The binder covers a mostly helical surface of the ribonuclease VapC from Halobacteria, where hydrophobic side chains lie beside polar residues and several glutamates.

Target sequence: MLLDTSFLIDLMNGEEGAVEKARELEADLVQQRLSAMTLFELYYGIARASRSAEERETVESVLASKPIHPADTAVMRKAGRLSGELANDGTPVGDVIIAATAQVVDEPVLTRNESDFDRLGVDIESY

Starting binder, a nanobody: QVQLVESGGGMVQPGGSLRLSCAASGFIFSLAAMSWVRRAPGKGPEWVSTISNKGSYTSYADSVKGRFTISRDNAKNTLYLQMNSLKPEDTALYYCARVKLFGGPGEYEHWGQGTQVTVSS

A model of the two together, with the target as the first chain:
Amino acid sequence: MLLDTSFLIDLMNGEEGAVEKARELEADLVQQRLSAMTLFELYYGIARASRSAEERETVESVLASKPIHPADTAVMRKAGRLSGELANDGTPVGDVIIAATAQVVDEPVLTRNESDFDRLGVDIESY
Amino acid sequence: QVQLVESGGGMVQPGGSLRLSCAASGFIFSLAAMSWVRRAPGKGPEWVSTISNKGSYTSYADSVKGRFTISRDNAKNTLYLQMNSLKPEDTALYYCARVKLFGGPGEYEHWGQGTQVTVSS
Repeated sequence: MLLDTSFLIDLMNGEEGAVEKARELEADLVQQRLSAMTLFELYYGIARASRSAEERETVESVLASKPIHPADTAVMRKAGRLSGELANDGTPVGDVIIAATAQVVDEPVLTRNESDFDRLGVDIESY
Repeated sequence: QVQLVESGGGMVQPGGSLRLSCAASGFIFSLAAMSWVRRAPGKGPEWVSTISNKGSYTSYADSVKGRFTISRDNAKNTLYLQMNSLKPEDTALYYCARVKLFGGPGEYEHWGQGTQVTVSS
């Protein structure tokens, strides 16, 4: 399972659906994987935060338990092709990189924003 | 369901002490930064103190610094506020609140019902 950044934010904020889904994945021993793009987005959020030290501690607690797939050459080639095929339809580059990572590792994307991933050719798990 | 239940309030004389507790359930407590917020009669909410999810970082409003100590026990899902050298101006309804990740100052995800602290002669 490749976790979208929105799922992690919802989990860290205690959103009931995210908490319940995280417990299901743990009970079923599902591997919880992150894109390197999620790392970028979370540290971007920390840098803009009014409570950056506290928020960094929360973020790093979550990141410590989950393997991160690198944004390597294979991911970035796929992301470039995906982005080009979308013809600048307004899809954020971050979502394209997450979707490309999911394709490389052959895993569904767990997200709140199903519509953001529908056109990116990845399997979607919602919560 | 997310639940936050405060306790430990009461009446105390100036210079006295109280220890507030907040029992948390329905979320992963050890991933949440937590705050104490108080509401004095006829006033809006006033931030008192914040503690990070593991307790490595704490911060206090100037009005309570050196008198109040925030702490947490993640094994018991409990937040604490030790209040010493209490003053009449500390009289308020005290809430524990869950901090919103990447929220602005004073943004919280959830609130308890509060516990009353009254400091009077």

Residues are numbered sequentially along each chain, not by an antibody scheme. Every structure and outcome here reflects a computed view of the interface, not a laboratory measurement.

At the start, the binder's CDR1 loop touches target Val62, and CDR2 lies along the target helix carrying Glu57 and Thr58. CDR3 reaches target residues including Met12, Asn13, Ile46 and Glu55. Each step makes one mutation in the best design so far and is judged against that design.

## Step 1: Y57F

Is Y57F predicted to improve binding, or is it a liability?

Prediction: Neither; it's neutral. In CDR2, phenylalanine rests against target Ala53 and Glu57 just as tyrosine does, which suggests that the hydroxyl adds little. Binder Gly55 loses its backbone hydrogen bond to target Glu57 at no evident cost. The binder keeps Tyr57.

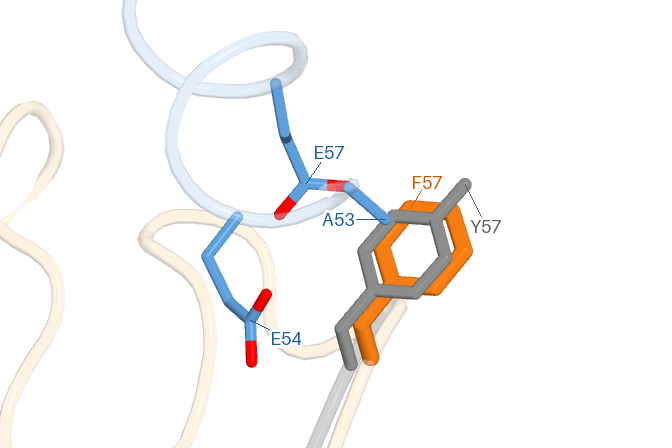
Y57F, with the old side chain in gray, the new one in orange, and target Ala53, Glu54 and Glu57 in blue. Only one of the repeated predictions is pictured each time, with dashes for its possible hydrogen bonds; the discussion ignores those that don't recur across predictions.

## Step 2: S52H

Weaker or stronger in the model: the binder with S52H?

Prediction: Much weaker. Ser52 in CDR2 sits against target Glu54 and Glu57 and hydrogen-bonds to the latter. With histidine, the binder cannot be placed reliably. The ring is probably too bulky for a spot that suits a small hydroxyl, and serine stays.

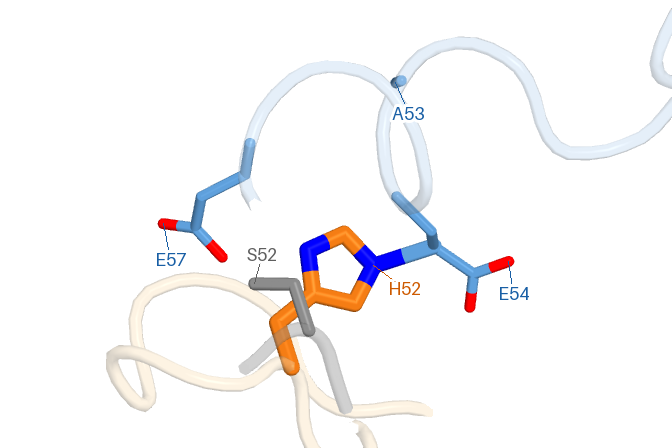
S52H beside target Ala53, Glu54 and Glu57.

## Step 3: K54L

Is the K54L variant predicted to be a stronger binder?

Prediction: Yes, stronger. Like lysine, leucine at this CDR2 position touches target Glu57 and makes a backbone hydrogen bond to it. Binder Asn53 loses its own backbone bond to that glutamate, so the contacts do not explain the gain. K54L is carried forward.

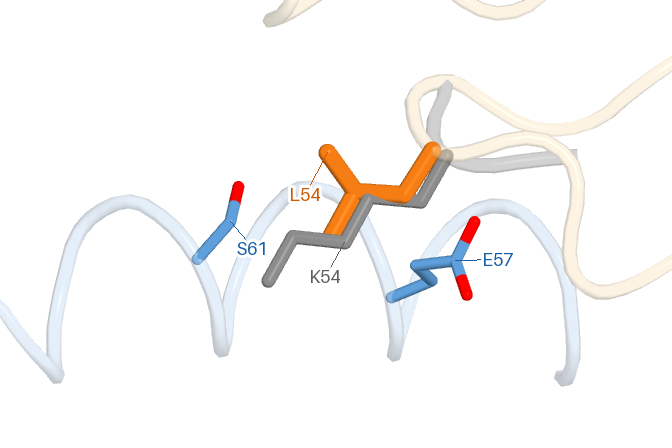
K54L with target Glu57 and Ser61.

## Step 4: N53P

Does N53P improve predicted binding, or is it a liability?

Prediction: It's a serious liability. Asn53 in CDR2 lies against target Glu57 and Thr58, hydrogen-bonding to Ser61 and to the side chain and backbone of Thr58. The proline variant has no dependable position on the target. Proline cannot supply those bonds and may also distort the loop, so asparagine stays.

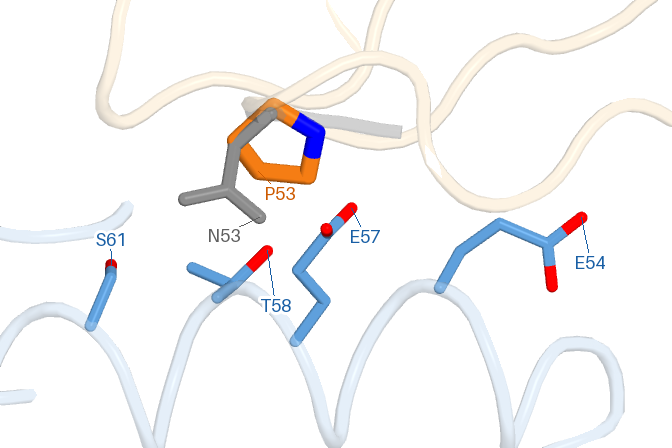
N53P near target Glu57, Thr58 and Ser61.

## Step 5: S59E

Is the binder with S59E expected to be weaker or stronger?

Prediction: Neither. Ser59 in CDR2 only grazes target Glu54, and glutamate brings a like charge close to it. The repulsion seems to matter little, perhaps because a side chain at the rim can move toward water. The mutation is not kept.

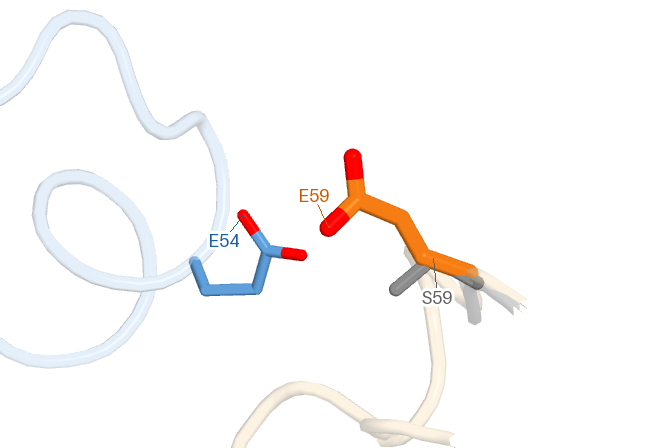
S59E next to target Glu54.

## Step 6: F102H

Is the F102H variant a stronger binder in the model?

Prediction: No, it's a far weaker binder. Phe102 in CDR3 nestles among target Ile9, Leu42, Gly45, Ile46 and Glu55, with a backbone hydrogen bond to Glu55. With histidine, no convincing complex emerges. Its smaller, more polar ring probably suits this largely hydrophobic patch poorly, and phenylalanine stays.

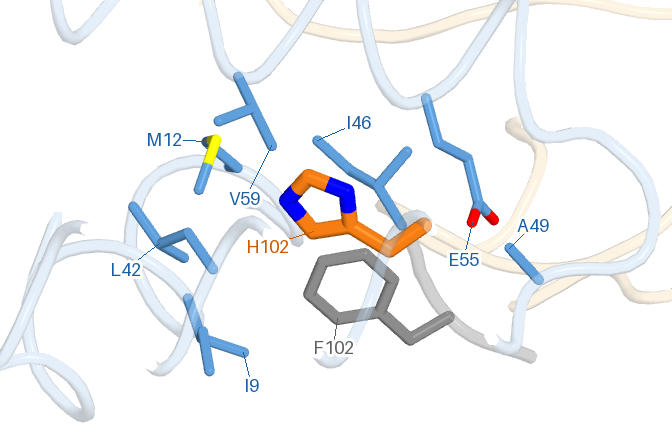
F102H laid onto the earlier design's pose, with target Ile9, Leu42, Ile46 and Glu55.

## Step 7: F102K

Is F102K expected to improve binding, or to be a liability?

Prediction: It's a major liability, and is dropped. The binder's placement becomes uncertain once lysine replaces the ring that meets target Ile9, Leu42 and Ile46. Lysine could in principle pair with target Glu55, but burying a charge among hydrophobic residues likely costs more than that would return.

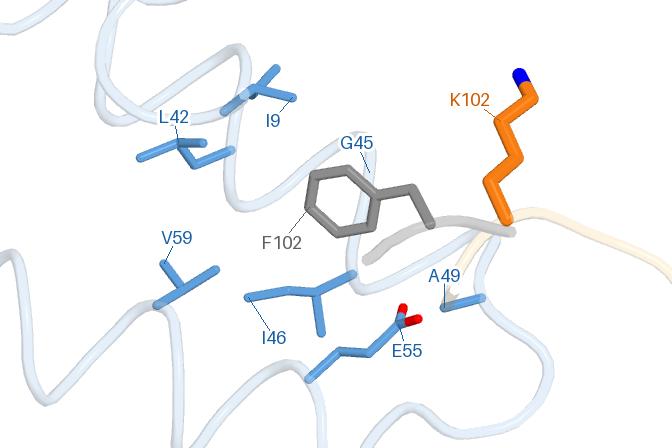
F102K laid onto the earlier design's pose, among target Ile9, Leu42, Gly45, Ile46 and Glu55.

## Step 8: L31R

Weaker or stronger, as modelled: the binder with L31R?

Prediction: Far weaker. In the best design so far, Leu31 of CDR1 leans on target Leu11 and Val62, both hydrophobic. The arginine variant cannot be positioned with confidence, plausibly because a long, charged side chain is a poor partner for them. Leucine is retained.

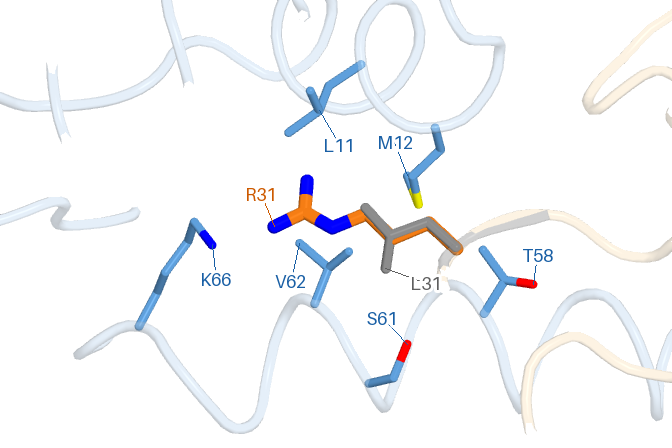
L31R overlaid on the earlier design's pose, with target Leu11, Ser61, Val62 and Lys66.

## Step 9: N53R

Is the N53R variant expected to bind more strongly?

Prediction: No, much more weakly. Binder Asn53 hydrogen-bonds to target Thr58 and Ser61, whereas the arginine variant has no trustworthy fit. Arginine can donate hydrogen bonds too, but is probably too long to place them on these partners. The mutation is set aside.

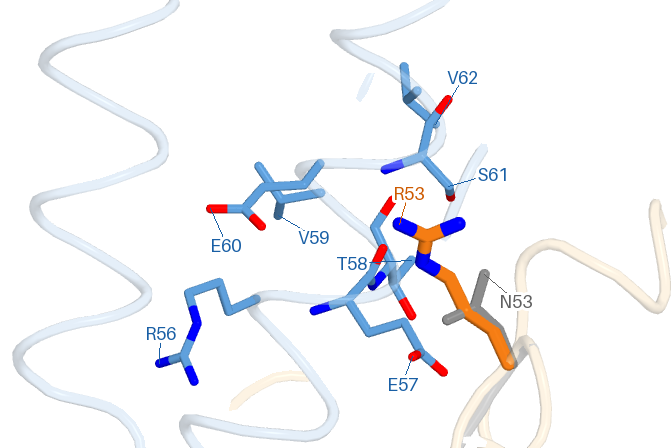
N53R overlaid on the earlier design's pose, beside target Glu57, Thr58 and Ser61.

## Step 10: L101S

Does L101S improve modelled binding, or is it a liability?

Prediction: It's a large liability. Leu101 in CDR3 presses against target Met12, Glu55 and Thr58 and makes a backbone hydrogen bond to Asn13. With serine, the binding arrangement is unresolved. Serine offers the same backbone, so the likely cause is the missing hydrophobic bulk, and the mutation is dropped.

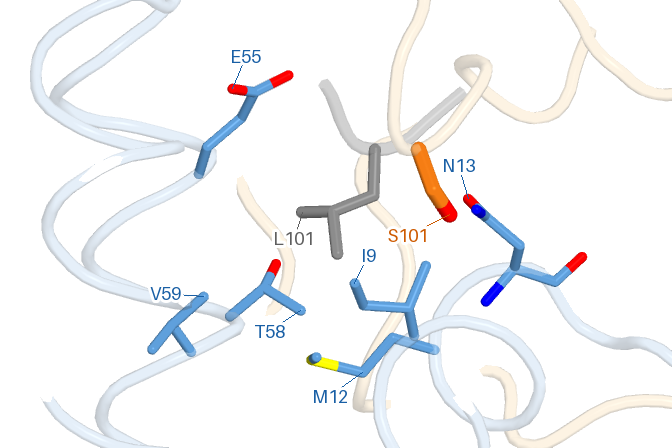
L101S laid onto the earlier design's pose, with target Met12, Asn13, Glu55 and Thr58.

## Step 11: N53L

Is the binder with N53L predicted to be weaker or stronger?

Prediction: Much weaker. Leucine is close to asparagine in size, yet the variant yields no reliable complex. This suggests that filling the space is not enough without the amide's hydrogen bonds to target Thr58 and Ser61. The binder keeps Asn53.

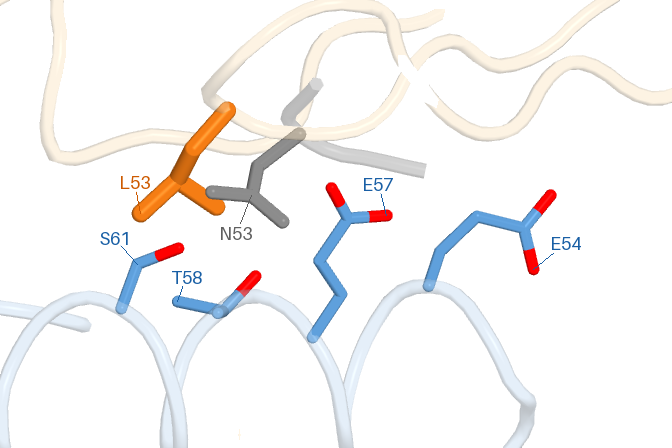
N53L with target Glu54, Glu57, Thr58 and Ser61.

## Step 12: F102W

Is the F102W variant computed to be a stronger binder?

Prediction: No, it binds about as well. Tryptophan preserves the contacts with target Ile9, Gly45 and Glu55, including the backbone hydrogen bond. It trades target Leu42 and Ile46 for Ala49 and adds a side-chain hydrogen bond to Glu55, while binder Val99 loses touch with target Arg51. Gains and losses appear to balance for this large aromatic ring, and the binder keeps Phe102.

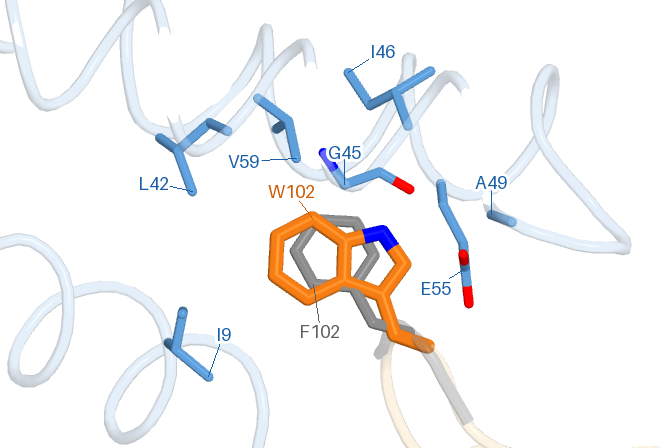
F102W among target Ile9, Leu42, Gly45, Ile46, Ala49 and Glu55.

## Step 13: N53A

Is N53A predicted to help binding, or is it a liability?

Prediction: It's a severe liability, and is not kept. The model cannot settle on a placement for this variant. Alanine is too small for crowding to be a likely cause, which again points to the lost hydrogen bonds from binder Asn53 to target Thr58 and Ser61.

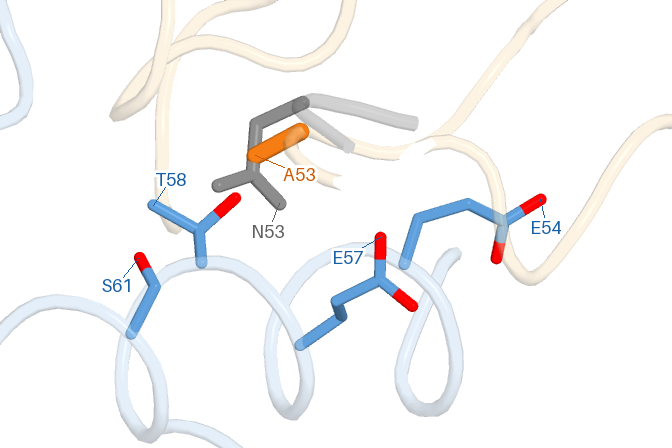
N53A near target Glu57, Thr58 and Ser61.

## Step 14: G104Y

Weaker or stronger, by prediction: the binder with G104Y?

Prediction: Neither. Gly104 in CDR3 only brushes target Ser50 and Arg51, and tyrosine makes no consistent contact with the target. The added ring presumably lies clear of the interface, so glycine stays.

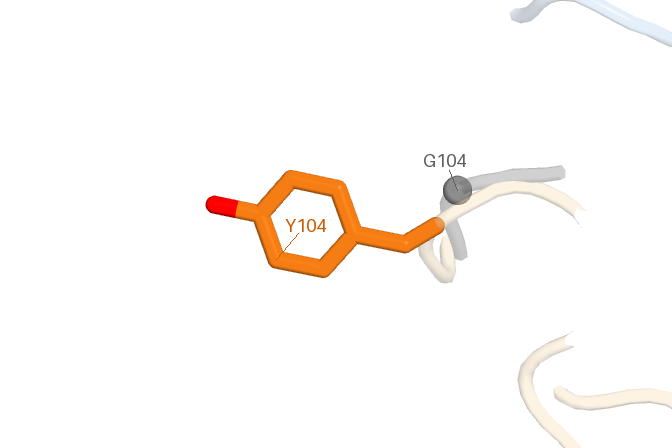
G104Y, with no target residue close enough to be drawn.

## Step 15: L31T

Is the L31T variant expected to be a stronger binder?

Prediction: No, it's a much weaker one. Where binder Leu31 reaches target Leu11 and Val62, threonine leaves the whole placement in doubt. Since both this short polar residue and the long arginine fare badly, the position seems to need hydrophobic packing. Leucine stays.

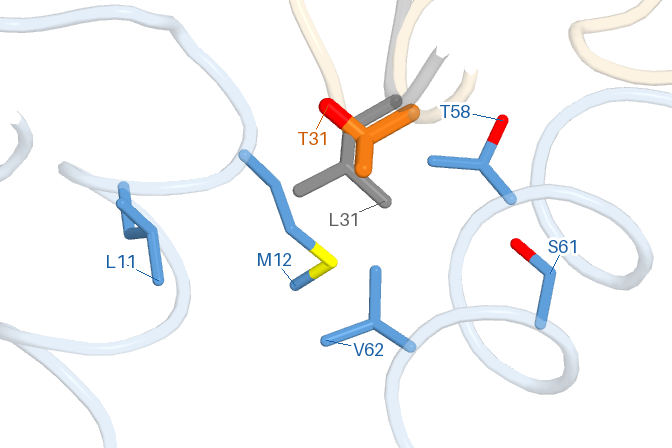
L31T beside target Leu11, Ser61 and Val62.

## Step 16: E109T

Does E109T improve computed binding, or is it a liability?

Prediction: It improves binding. Glutamate and threonine at this CDR3 position both touch target Asn13, and binder Val99 loses its contact with target Arg51. The contacts offer no clear reason for the gain, though removing a negative charge near an acidic target may help. E109T joins K54L in the best design so far.

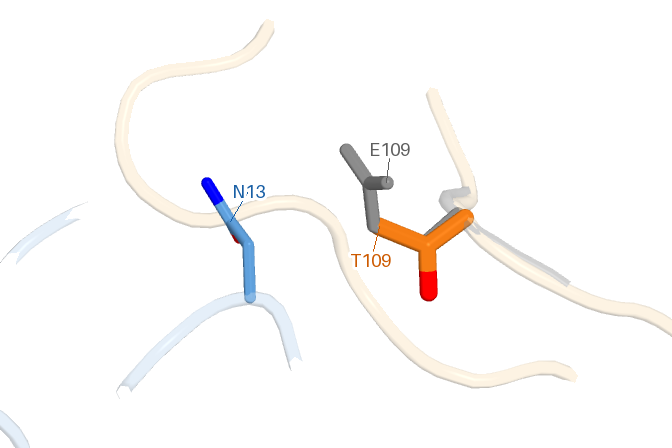
E109T next to target Asn13.

## Step 17: L101I

Weaker or stronger in the model: the binder with L101I?

Prediction: Stronger. Isoleucine retains leucine's contacts with target Met12, Glu55 and Thr58 and the backbone hydrogen bond to Asn13, and now also rests against Asn13. Relative to the step 16 design, binder Leu31 gains contact with target Leu11, while binder Phe102 loses target Ile9. Branching nearer the backbone may fit better while preserving the hydrophobic bulk that serine lacks. L101I is kept.

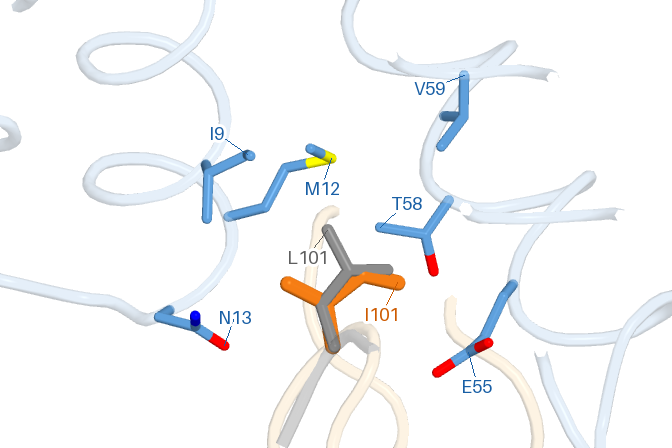
L101I with target Met12, Asn13, Glu55 and Thr58.

## The best design overall

The best design combines K54L, L101I and E109T. It is predicted to bind far better than the starting design, and its interface is modelled with confidence.

Its sequence: QVQLVESGGGMVQPGGSLRLSCAASGFIFSLAAMSWVRRAPGKGPEWVSTISNLGSYTSYADSVKGRFTISRDNAKNTLYLQMNSLKPEDTALYYCARVKIFGGPGEYTHWGQGTQVTVSS

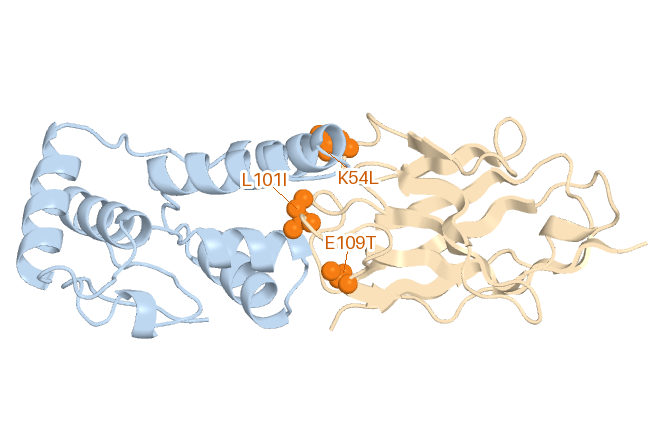
The whole final complex, with the target in pale blue, the binder in pale orange, and the side chains changed by K54L, L101I and E109T as orange spheres.

## What this target wants from a binder

The predictions favor hydrophobic packing from CDR1 and CDR3. Binder position 102 needs a large, mostly nonpolar aromatic ring near target Gly45 and Glu55, with phenylalanine and tryptophan about equal. Position 101 suits a branched hydrophobic side chain against target Met12 and Thr58, isoleucine more than leucine. Position 31 suits leucine against target Leu11 and Val62.

In CDR2, they favor compact hydrogen-bonding side chains: binder Ser52 for target Glu57, and binder Asn53 for target Thr58 and Ser61. They also prefer leucine to lysine at binder position 54 and threonine to glutamate at 109, for less certain reasons. The mutations tried at binder positions 57, 59 and 104 make little difference.

The changes to avoid, on these predictions, are charged or smaller polar side chains at the binder's hydrophobic anchors, a bulky histidine at position 52, and the loss of asparagine at position 53.